# Substitutions in a minibinder against the tubulin beta chain

A phenylalanine on a strand of the tubulin beta chain from Protostomia marked the centre of this site, where a strand and a helix of a 65-residue minibinder came together.

Target sequence: MREIVHIQAGQCGNQIGAKFWEVISDEHGIEPTGIYNGDSDLQLERINVYYNEASGGKYVPRACLVDLEPGTMDSVRAGPFGQLFRPDNFVFGQSGAGNNWAKGHYTEGAELVDNVLDVVRKEAESCDCLQGFQMTHSLGGGTGSGMGTLLISKIREEYPDRIMNTFSVVPSPKVSDTVVEPYNATLSVHQLVENTDETFCIDNEALYDICFRTLKLSTPNLW

Starting binder: GLTLREKSEGVYVVEDEDGDILAVLNFRRQTSGLPWENEVIMFDLTDEQIIEIFRMFLKKYKEVN

Predicted complex (target, then binder):
């Protein structure tokens, strides 16, 4: 088996993560109860890439849900697949980060990061043959961008030979009406580049084109 | 609908009907280090667009891996 440990960080990261689990659960025929009720044995093939099998024939997402405040977790629990997730894998703080990248990366997020890594490590240790990790997060917030990049850095240190898939959301030009969100996205893109190989420099031009064309971000000194 | 177009080897862009880029799917493999970095960069889009982008990613991920 080639298992993936999924991490979703911050409000936007958890919103996008919830959509991921709706898609993958539909593909595998998994109901919100965790019970398989599909129509093809092919749906059960490779189900252990994303799910742990629990007692009673239930499939539980191999997912860690992270935020610096409890409200995002309440929203996920209230959503269509909210009961699917393992309760112990909700890791959250009380203080929040607001839109402050530095609070997510250096202060409030740093205080929670070891608790998150404990959950990630427990999931990784239960894998037969861990392929790697994936993260949903935003580049425009404090928790998703600031703490998300801290988590990627820490996971890379502990699991340097495993795959890291990232799903990163850039602020939309149609709904982003604050100067802070584009600035946070710029800082997070630089952190992601620093935590990847030199080959990523070519991909950085693609990111720059998308940000510049679609978001109309001002060009900061770092960008 | 949305379309998927290969921009360069292993790098895809998701475009809407007007030609605006909504996401980038990056499957380029590292040759000098760790075999990581499948990367999706997307905008804060509608739920239906995000769902379709995830389906496009999963399809390509199975083809590459």
């Amino acid at each position: 088996m080639r298992e993936i440990v999924h991490i979703q960080a911050g409000q936007c990261g958890n919103q996008i993560g919830a959509k991921f689990w709706e898609v993958i659960s539909d593909e595998h025929g998994i109901e919100p109860t965790g019970i398989y009720n599909g129509d093809s044995d092919l749906q059960l093939e490779r189900i252990n890439v994303y799910y742990n099998e629990a007692s009673g024939g239930k499939y539980v997402p191999r997912a860690c849900l992270v935020d610096l405040e409890p409200g995002t977790m309440d929203s996920v629990r209230a959503g269509p697949f909210g009961q699917l997730f393992r309760p112990d894998n909700f890791v959250f703080g009380q203080s929040g980060a607001g839109n402050n990248w530095a609070k997510g990366h250096y202060t409030e997020g740093a205080e929670l990061v070891d608790n998150v890594l404990d959950v990630v490590r427990k999931e990784a240790e239960s894998c037969d043959c861990l392929q790697g990790f994936q993260m949903t997060h935003s580049l425009g917030g404090g928790t998703g961008s600031g703490m998300g990049t801290l988590l990627i850095s820490k996971i890379r240190e502990e699991y340097p030979d495993r795959i890291m898939n990232t799903f990163s959301v850039v602020p939309s030009p149609k709904v982003s009406d604050t100067v802070v969100e584009p600035y946070n996205a710029t800082l997070s893109v630089h952190q992601l580049v620093e935590n990847t190989d030199e080959t990523f420099c070519i991909d950085n031009e693609a990111l720059y084109d998308i940000c510049f064309r679609t978001l109309k971000l001002s060009t900061p000194n770092l960008w | 609908g949305l379309t998927l177009r290969e921009k360069s080897e292993g790098v895809y862009v998701v475009e809407d009907e007007d030609g605006d880029i909504l996401a980038v799917l990056n499957f380029r493999r590292q040759t000098s280090g760790l075999p990581w970095e499948n990367e999706v960069i997307m905008f804060d889009l509608t739920d239906e667009q995000i769902i379709e982008i995830f389906r496009m990613f999963l399809k390509k991920y199975k083809e590459v891996n």

However believable, the structures and binding effects described here were computed, not measured.

At the start, the binder's fourth strand paired with the target backbone from Met164 to Val170. Its helix lay against that phenylalanine, target Phe167, and the target helix bearing Lys19, Phe20 and Val23. Each variant was built on and compared with the reference, the best design so far, and its substitutions were kept only if it became the new reference.

## E37D+N65Q

Predicted affinity for E37D+N65Q declined from that of the starting design. On the binder's fourth strand, Asp37 kept the backbone hydrogen bond to target Met164 and added a salt bridge to target Arg156. The binder's terminal Gln65 hydrogen-bonded to target Arg2. However, the pose shifted and binder Asp44 lost its backbone bond to target Val170, which may have outweighed these gains.

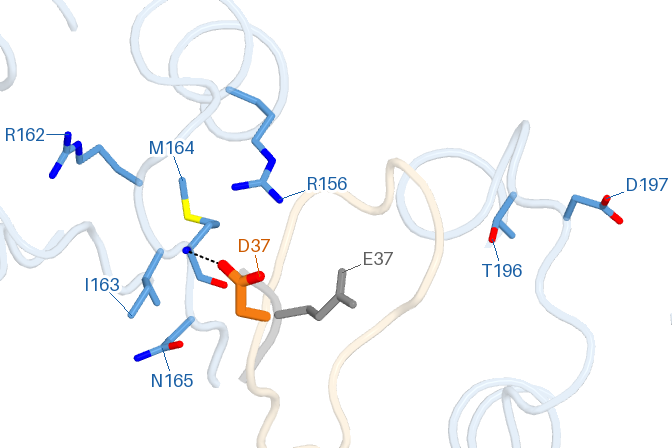
E37D near target Arg156 and Met164, with the old side chain gray, the new one orange and target residues blue. Throughout, dashed lines are the polar contacts of just the one model drawn; some don't hold up in repeat predictions, and the text doesn't count them.

## D20N+E37D

With D20N+E37D introduced, computed affinity fell. Binder loop position 20 gave up a faint contact with target Arg213, and binder Asp37 only grazed target Arg156 and Met164. Backbone bonds from binder positions 37 and 44 disappeared, suggesting that the strand pairing had frayed at both ends.

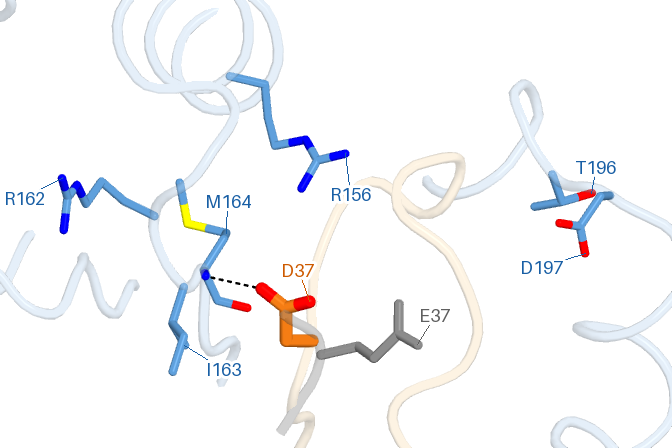
E37D beside target Arg156, Ile163 and Met164.

## S8E+E37D

With S8E+E37D, the binder was expected to hold the target less avidly. Position 8, on its first strand, made no lasting contact before or after. Binder Asp37 bridged to target Arg156, but the pose moved. The contacts did not clearly explain the loss.

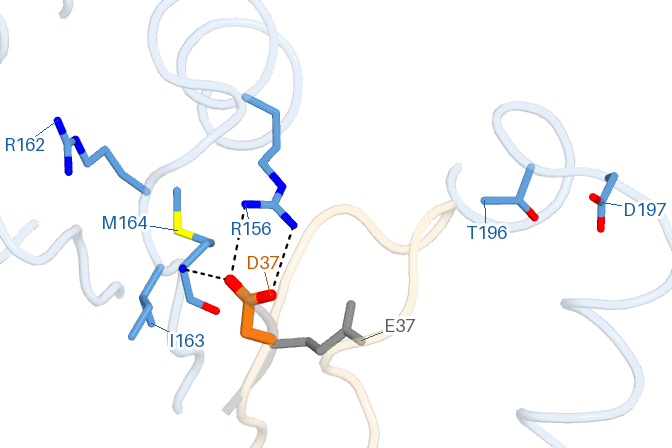
E37D among target Arg156, Arg162 and Met164.

## Q30D+E37D

Q30D+E37D was predicted to leave the binder less able to bind. Binder loop position 30, previously free of the target, now placed a negative charge near target Asp203. Binder Asp37 again reached target Arg156 in a shifted pose, and binder Asp44 let go of target Val170. Either repulsion or poorer strand pairing could have contributed.

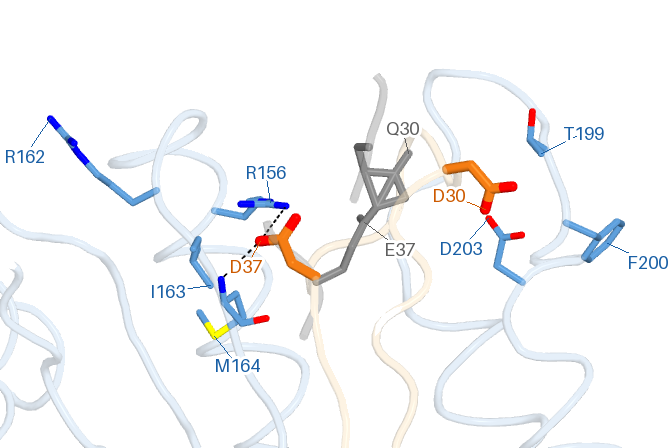
Q30D and E37D with target Arg156, Met164 and Asp203.

## Q30T+R55A

In modelled binding, Q30T+R55A was severely impaired. Binder Gln30 had made no steady contact, whereas Arg55 on the binder helix had formed a salt bridge with target Asp26. The variant could not be placed reliably on the target, so the cause remained unknown.

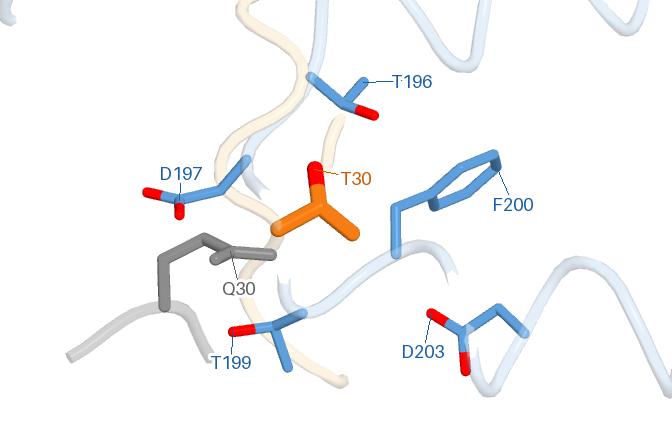
Q30T laid onto the earlier design's pose, near target Thr199, Phe200 and Asp203.

## Q30D+T31S+I51K

Predicted affinity improved with Q30D+T31S+I51K, which became the reference. On the binder helix, Ile51 had rested against target Val23. Lysine kept that contact, extended along target Lys19 and Glu22, and formed a salt bridge with Glu22. Its long hydrocarbon stem and positive tip suit a nonpolar patch beside an acid.

Binder Leu58 also gained contact with target Tyr50, while binder Arg55 lost its salt bridge. Neither loop substitution engaged the target, making I51K the likeliest contributor, though it was not tested alone.

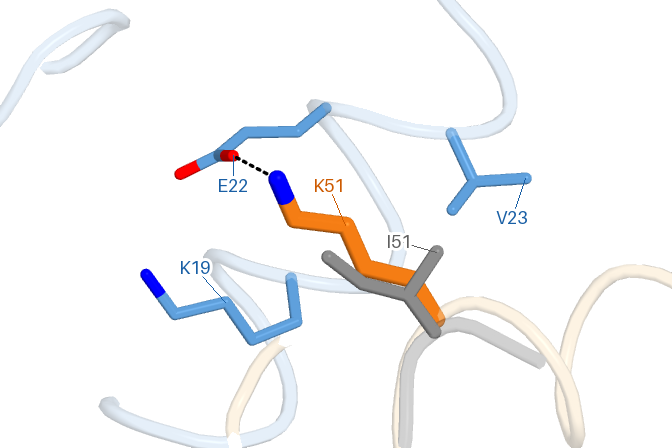
I51K beside target Lys19, Glu22 and Val23.

## F54W+F57Y+Y61F

With F54W+F57Y+Y61F in the binder helix, computed affinity fell. Binder Trp54 retained the phenylalanine's partners, reached target Thr136 and hydrogen-bonded to the backbone of target Ile16. Binder Tyr57 stayed on target Phe167 but left Asn165, and binder Phe61 lacked the hydrogen bond to target Gln131. Larger, more polar rings may have fitted less comfortably, despite the added contacts.

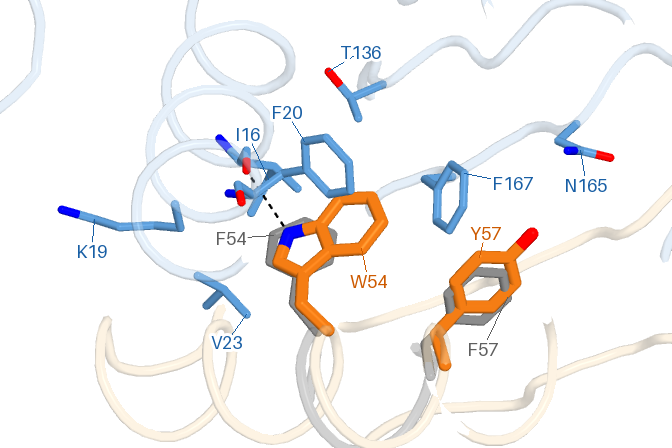
F54W and F57Y with target Ile16, Phe20, Thr136 and Phe167.

## N26I+E37D

With N26I+E37D, the binder was expected to bind more avidly, and both substitutions entered the reference. On the binder's third strand, Asn26 had only brushed target Asp203, whereas isoleucine settled against the nonpolar target residues Ile202 and Leu207. Binder Glu37 already bridged to target Arg156 in the previous reference. Aspartate preserved that bridge and added a hydrogen bond to the backbone of target Met164, while binder Trp36 gained contact with target Asp161 and Arg162.

Since E37D had earlier accompanied losses, the new hydrophobic contact was a plausible source of the gain, although aspartate may have behaved differently in this background.

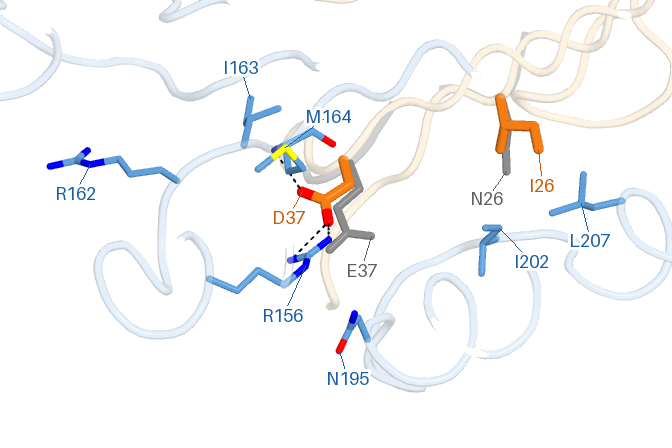
N26I and E37D with target Ile202, Leu207, Arg156 and Met164.

## R29L+I41F

R29L+I41F was predicted to weaken the binder's hold. Phe41, on its fourth strand, turned glancing contacts into packing against target Leu139, Ser168 and Val170. However, binder Leu29 lost the arginine's light contacts around target Phe200, and binder Trp36 left target Arg162. The effects of the two substitutions could not be separated.

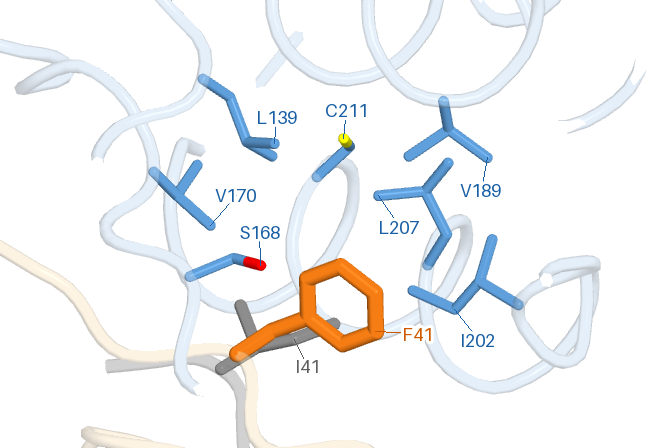
I41F beside target Leu139, Ser168 and Val170.

## D37E+F54L

Modelled binding was impaired by D37E+F54L. Binder Glu37 kept the bridge to target Arg156 but lost its contacts with Met164. Binder Leu54 still met target Lys19, Phe20 and Phe167, but no longer reached Ile16 or Val23, suggesting that leucine underfilled the pocket.

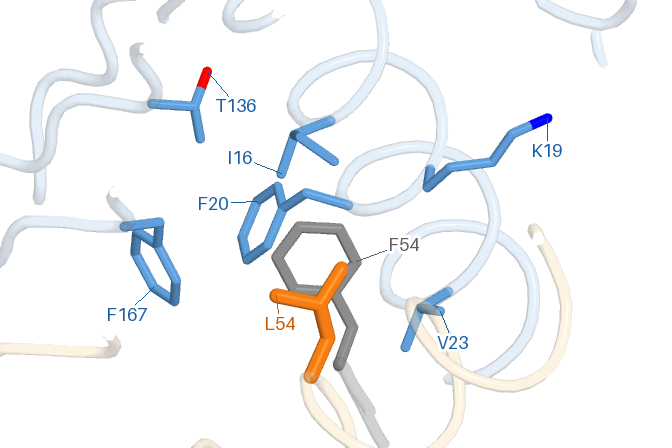
F54L among target Ile16, Phe20, Val23 and Phe167.

## R29Q+F54L

Predicted affinity for R29Q+F54L dropped below the reference. Binder Gln29 made no steady contact where arginine had skimmed target Phe200, and the pose shifted. Binder Leu54 again fell short of target Ile16 and Val23. The same loss alongside a different second substitution strengthened the case for phenylalanine without proving it.

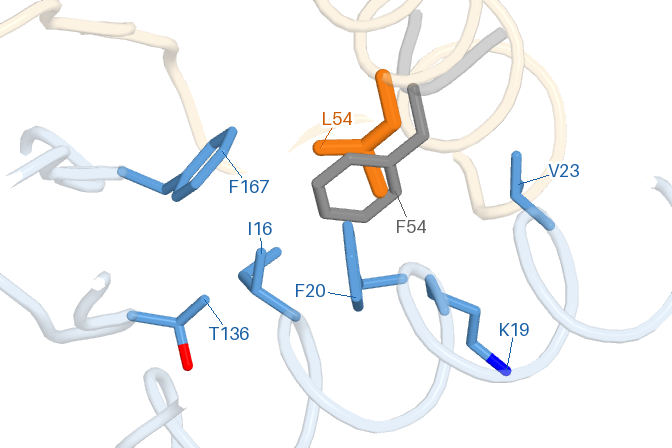
F54L with target Ile16, Lys19, Phe20 and Val23.

## D20N+Y61F

With D20N+Y61F introduced, computed affinity rose, and this variant became the reference. Binder position 20 had no stable partner in either form. Near the end of the binder helix, position 61 exchanged a hydrogen bond to target Gln131 for packing against target Ile163. Removing the hydroxyl may have let the ring take a more nonpolar seat. Each substitution had appeared in an earlier losing variant, so background and accompanying changes apparently mattered.

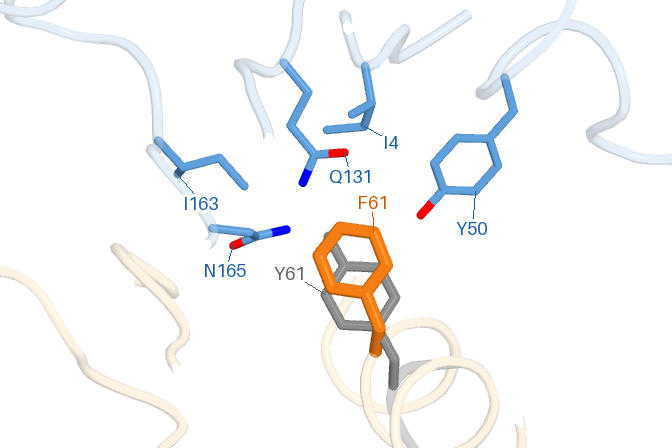
Y61F near target Gln131, Ile163 and Asn165.

## R29K+K51E

With R29K+K51E, the binder was expected to bind less avidly. Binder Lys29 only grazed target Phe200, against which arginine had packed. Binder Glu51 found a salt bridge with target Lys19 but now faced target Glu22 with a like charge. That repulsion may have contributed, even though binder Arg55 regained its bridge to target Asp26.

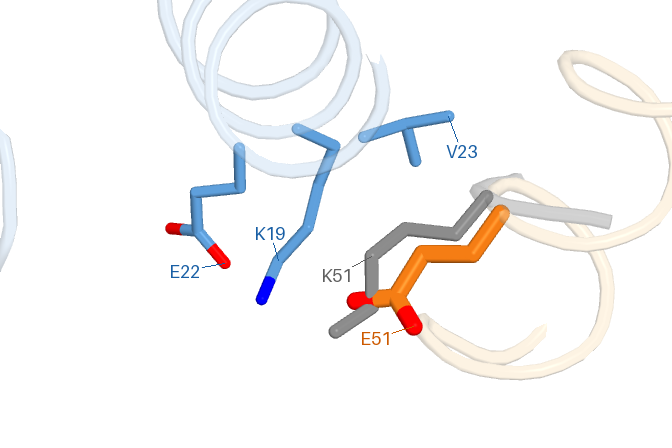
K51E beside target Lys19, Glu22 and Val23.

## D37Q+M42R

D37Q+M42R was predicted to leave the binder far less able to bind. Binder Met42 had lain against target Val169 and made backbone bonds to Ser168 and Val170, whereas arginine kept only marginal contact. Binder Gln37 bonded through its backbone to target Met164 and Thr166 but lost the Arg156 bridge, and the pose shifted. A charge in methionine's nonpolar seat plausibly unzipped that end of the strand pair.

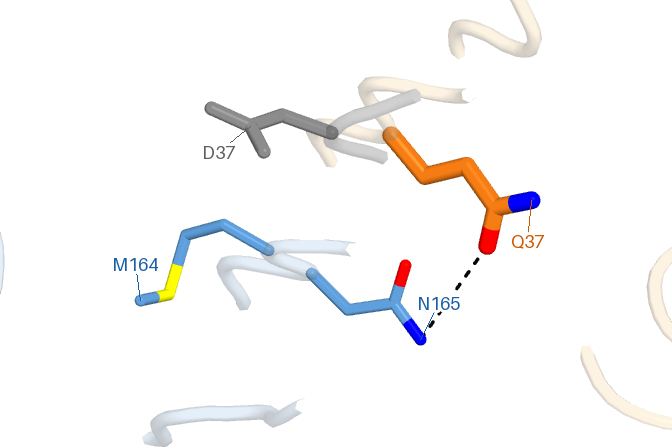
D37Q near target Met164 and Asn165, with the old binder laid onto the new pose.

## D44N+L58K

Modelled binding suffered greatly with D44N+L58K. Binder Asn44 made closer contact with target Ser172. On the binder helix, Leu58 had nestled among target Phe20, Ile24 and Tyr50. Lysine retained only Ile24 and bridged to target Glu27, which binder Lys62 released. The variant thus appeared to sacrifice hydrophobic packing merely to swap one salt bridge for another.

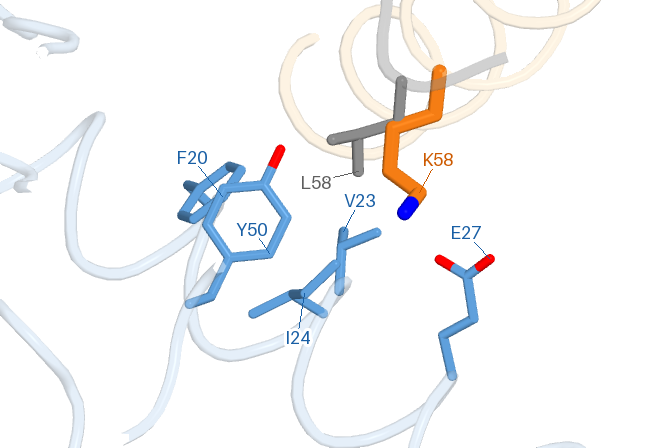
L58K among target Phe20, Ile24, Glu27 and Tyr50.

## D30W+V40W

Predicted affinity declined with D30W+V40W. Binder Trp40 reproduced valine's backbone bonds and its contact with target Phe167, finding no new partner for its bulk. Binder Trp30 leaned on target Arg156, where aspartate had brushed target Phe200. Meanwhile binder Trp36 lost target Asp161, Arg162 and Ile163, so the new rings may have displaced existing packing.

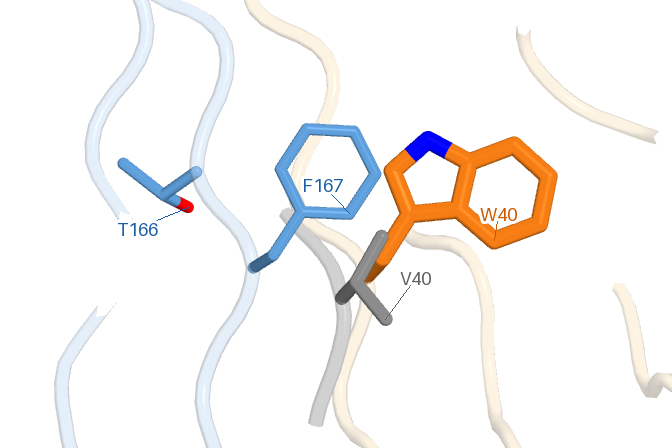
V40W beside target Thr166 and Phe167.

## S8N+F43S

With S8N+F43S in place, computed affinity fell. Binder position 8 again made no steady contact. In the loop after the binder's fourth strand, Phe43 had covered target Val170 and Thr214, whereas serine scarcely reached target Val169 and Val170. Loss of this nonpolar cover was the likelier cause.

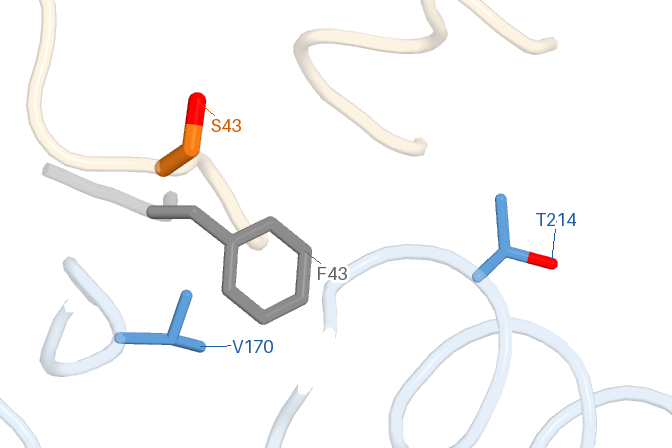
F43S near target Val170 and Thr214.

## R29F+K51L

With R29F+K51L, the binder was expected to bind far less avidly. Binder Phe29 lost the arginine's contact with target Phe200. Binder Leu51 still touched target Lys19 and Val23 but could not pair with Glu22. Binder Phe54 and Leu58 also lost target Val23 and Ile24, respectively, suggesting a wider loosening of the helix.

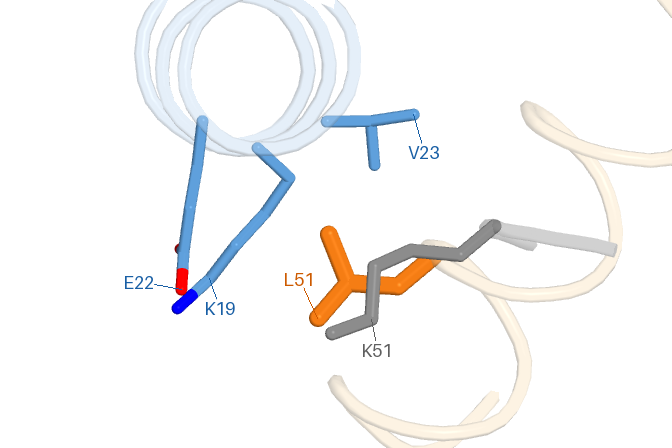
K51L with target Lys19, Glu22 and Val23.

## The final design and what the target favored

The best design combined Q30D+T31S+I51K, N26I+E37D and D20N+Y61F. It was predicted to bind far better than the start, with a confidently modelled interface.

Final binder: GLTLREKSEGVYVVEDEDGNILAVLIFRRDSSGLPWDNEVIMFDLTDEQIKEIFRMFLKKFKEVN

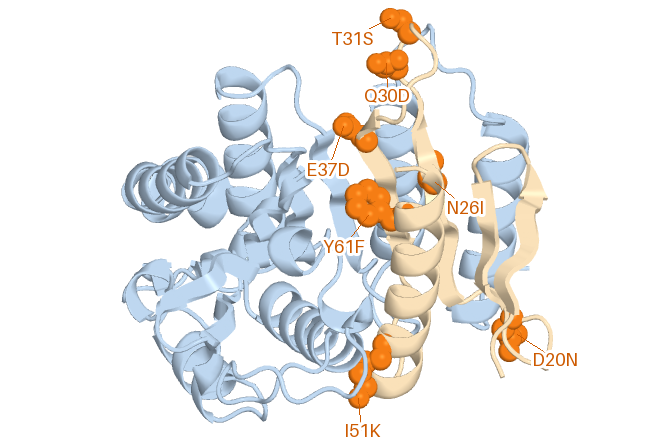
The final complex, with the target pale blue, the binder pale orange and side chains that differ from the start as orange spheres.

Because substitutions always came in groups, preferences at single positions remained inferences. The predictions favored a binder strand whose Asn38, Val40 and Met42 paired with the target backbone from Thr166 to Val170, with compact or flexible nonpolar side chains at 40 and 42. Around it, they favored an acid at binder position 37 facing target Arg156, aromatic rings at binder positions 36 and 43, and a nonpolar residue at binder position 26 against target Ile202 and Leu207. Every variant that replaced binder Arg29, near target Phe200, fared worse.

On the binder helix, the predictions favored phenylalanines at 54 and 57 around target Phe167, another at 61 against target Ile163, and leucine at 58 against target Phe20, Ile24 and Tyr50. Complementary charges bordered this core, with binder Asp47, Lys51 and Lys62 meeting target Lys19, Glu22 and Glu27, respectively.

The predictions argued against positive charge at binder positions 42 and 58, an acid or a purely nonpolar residue at 51, smaller side chains at 43 and 54, and tryptophan at 40 or 54. New contacts generally did not pay when established strand pairing or hydrophobic packing was lost alongside them.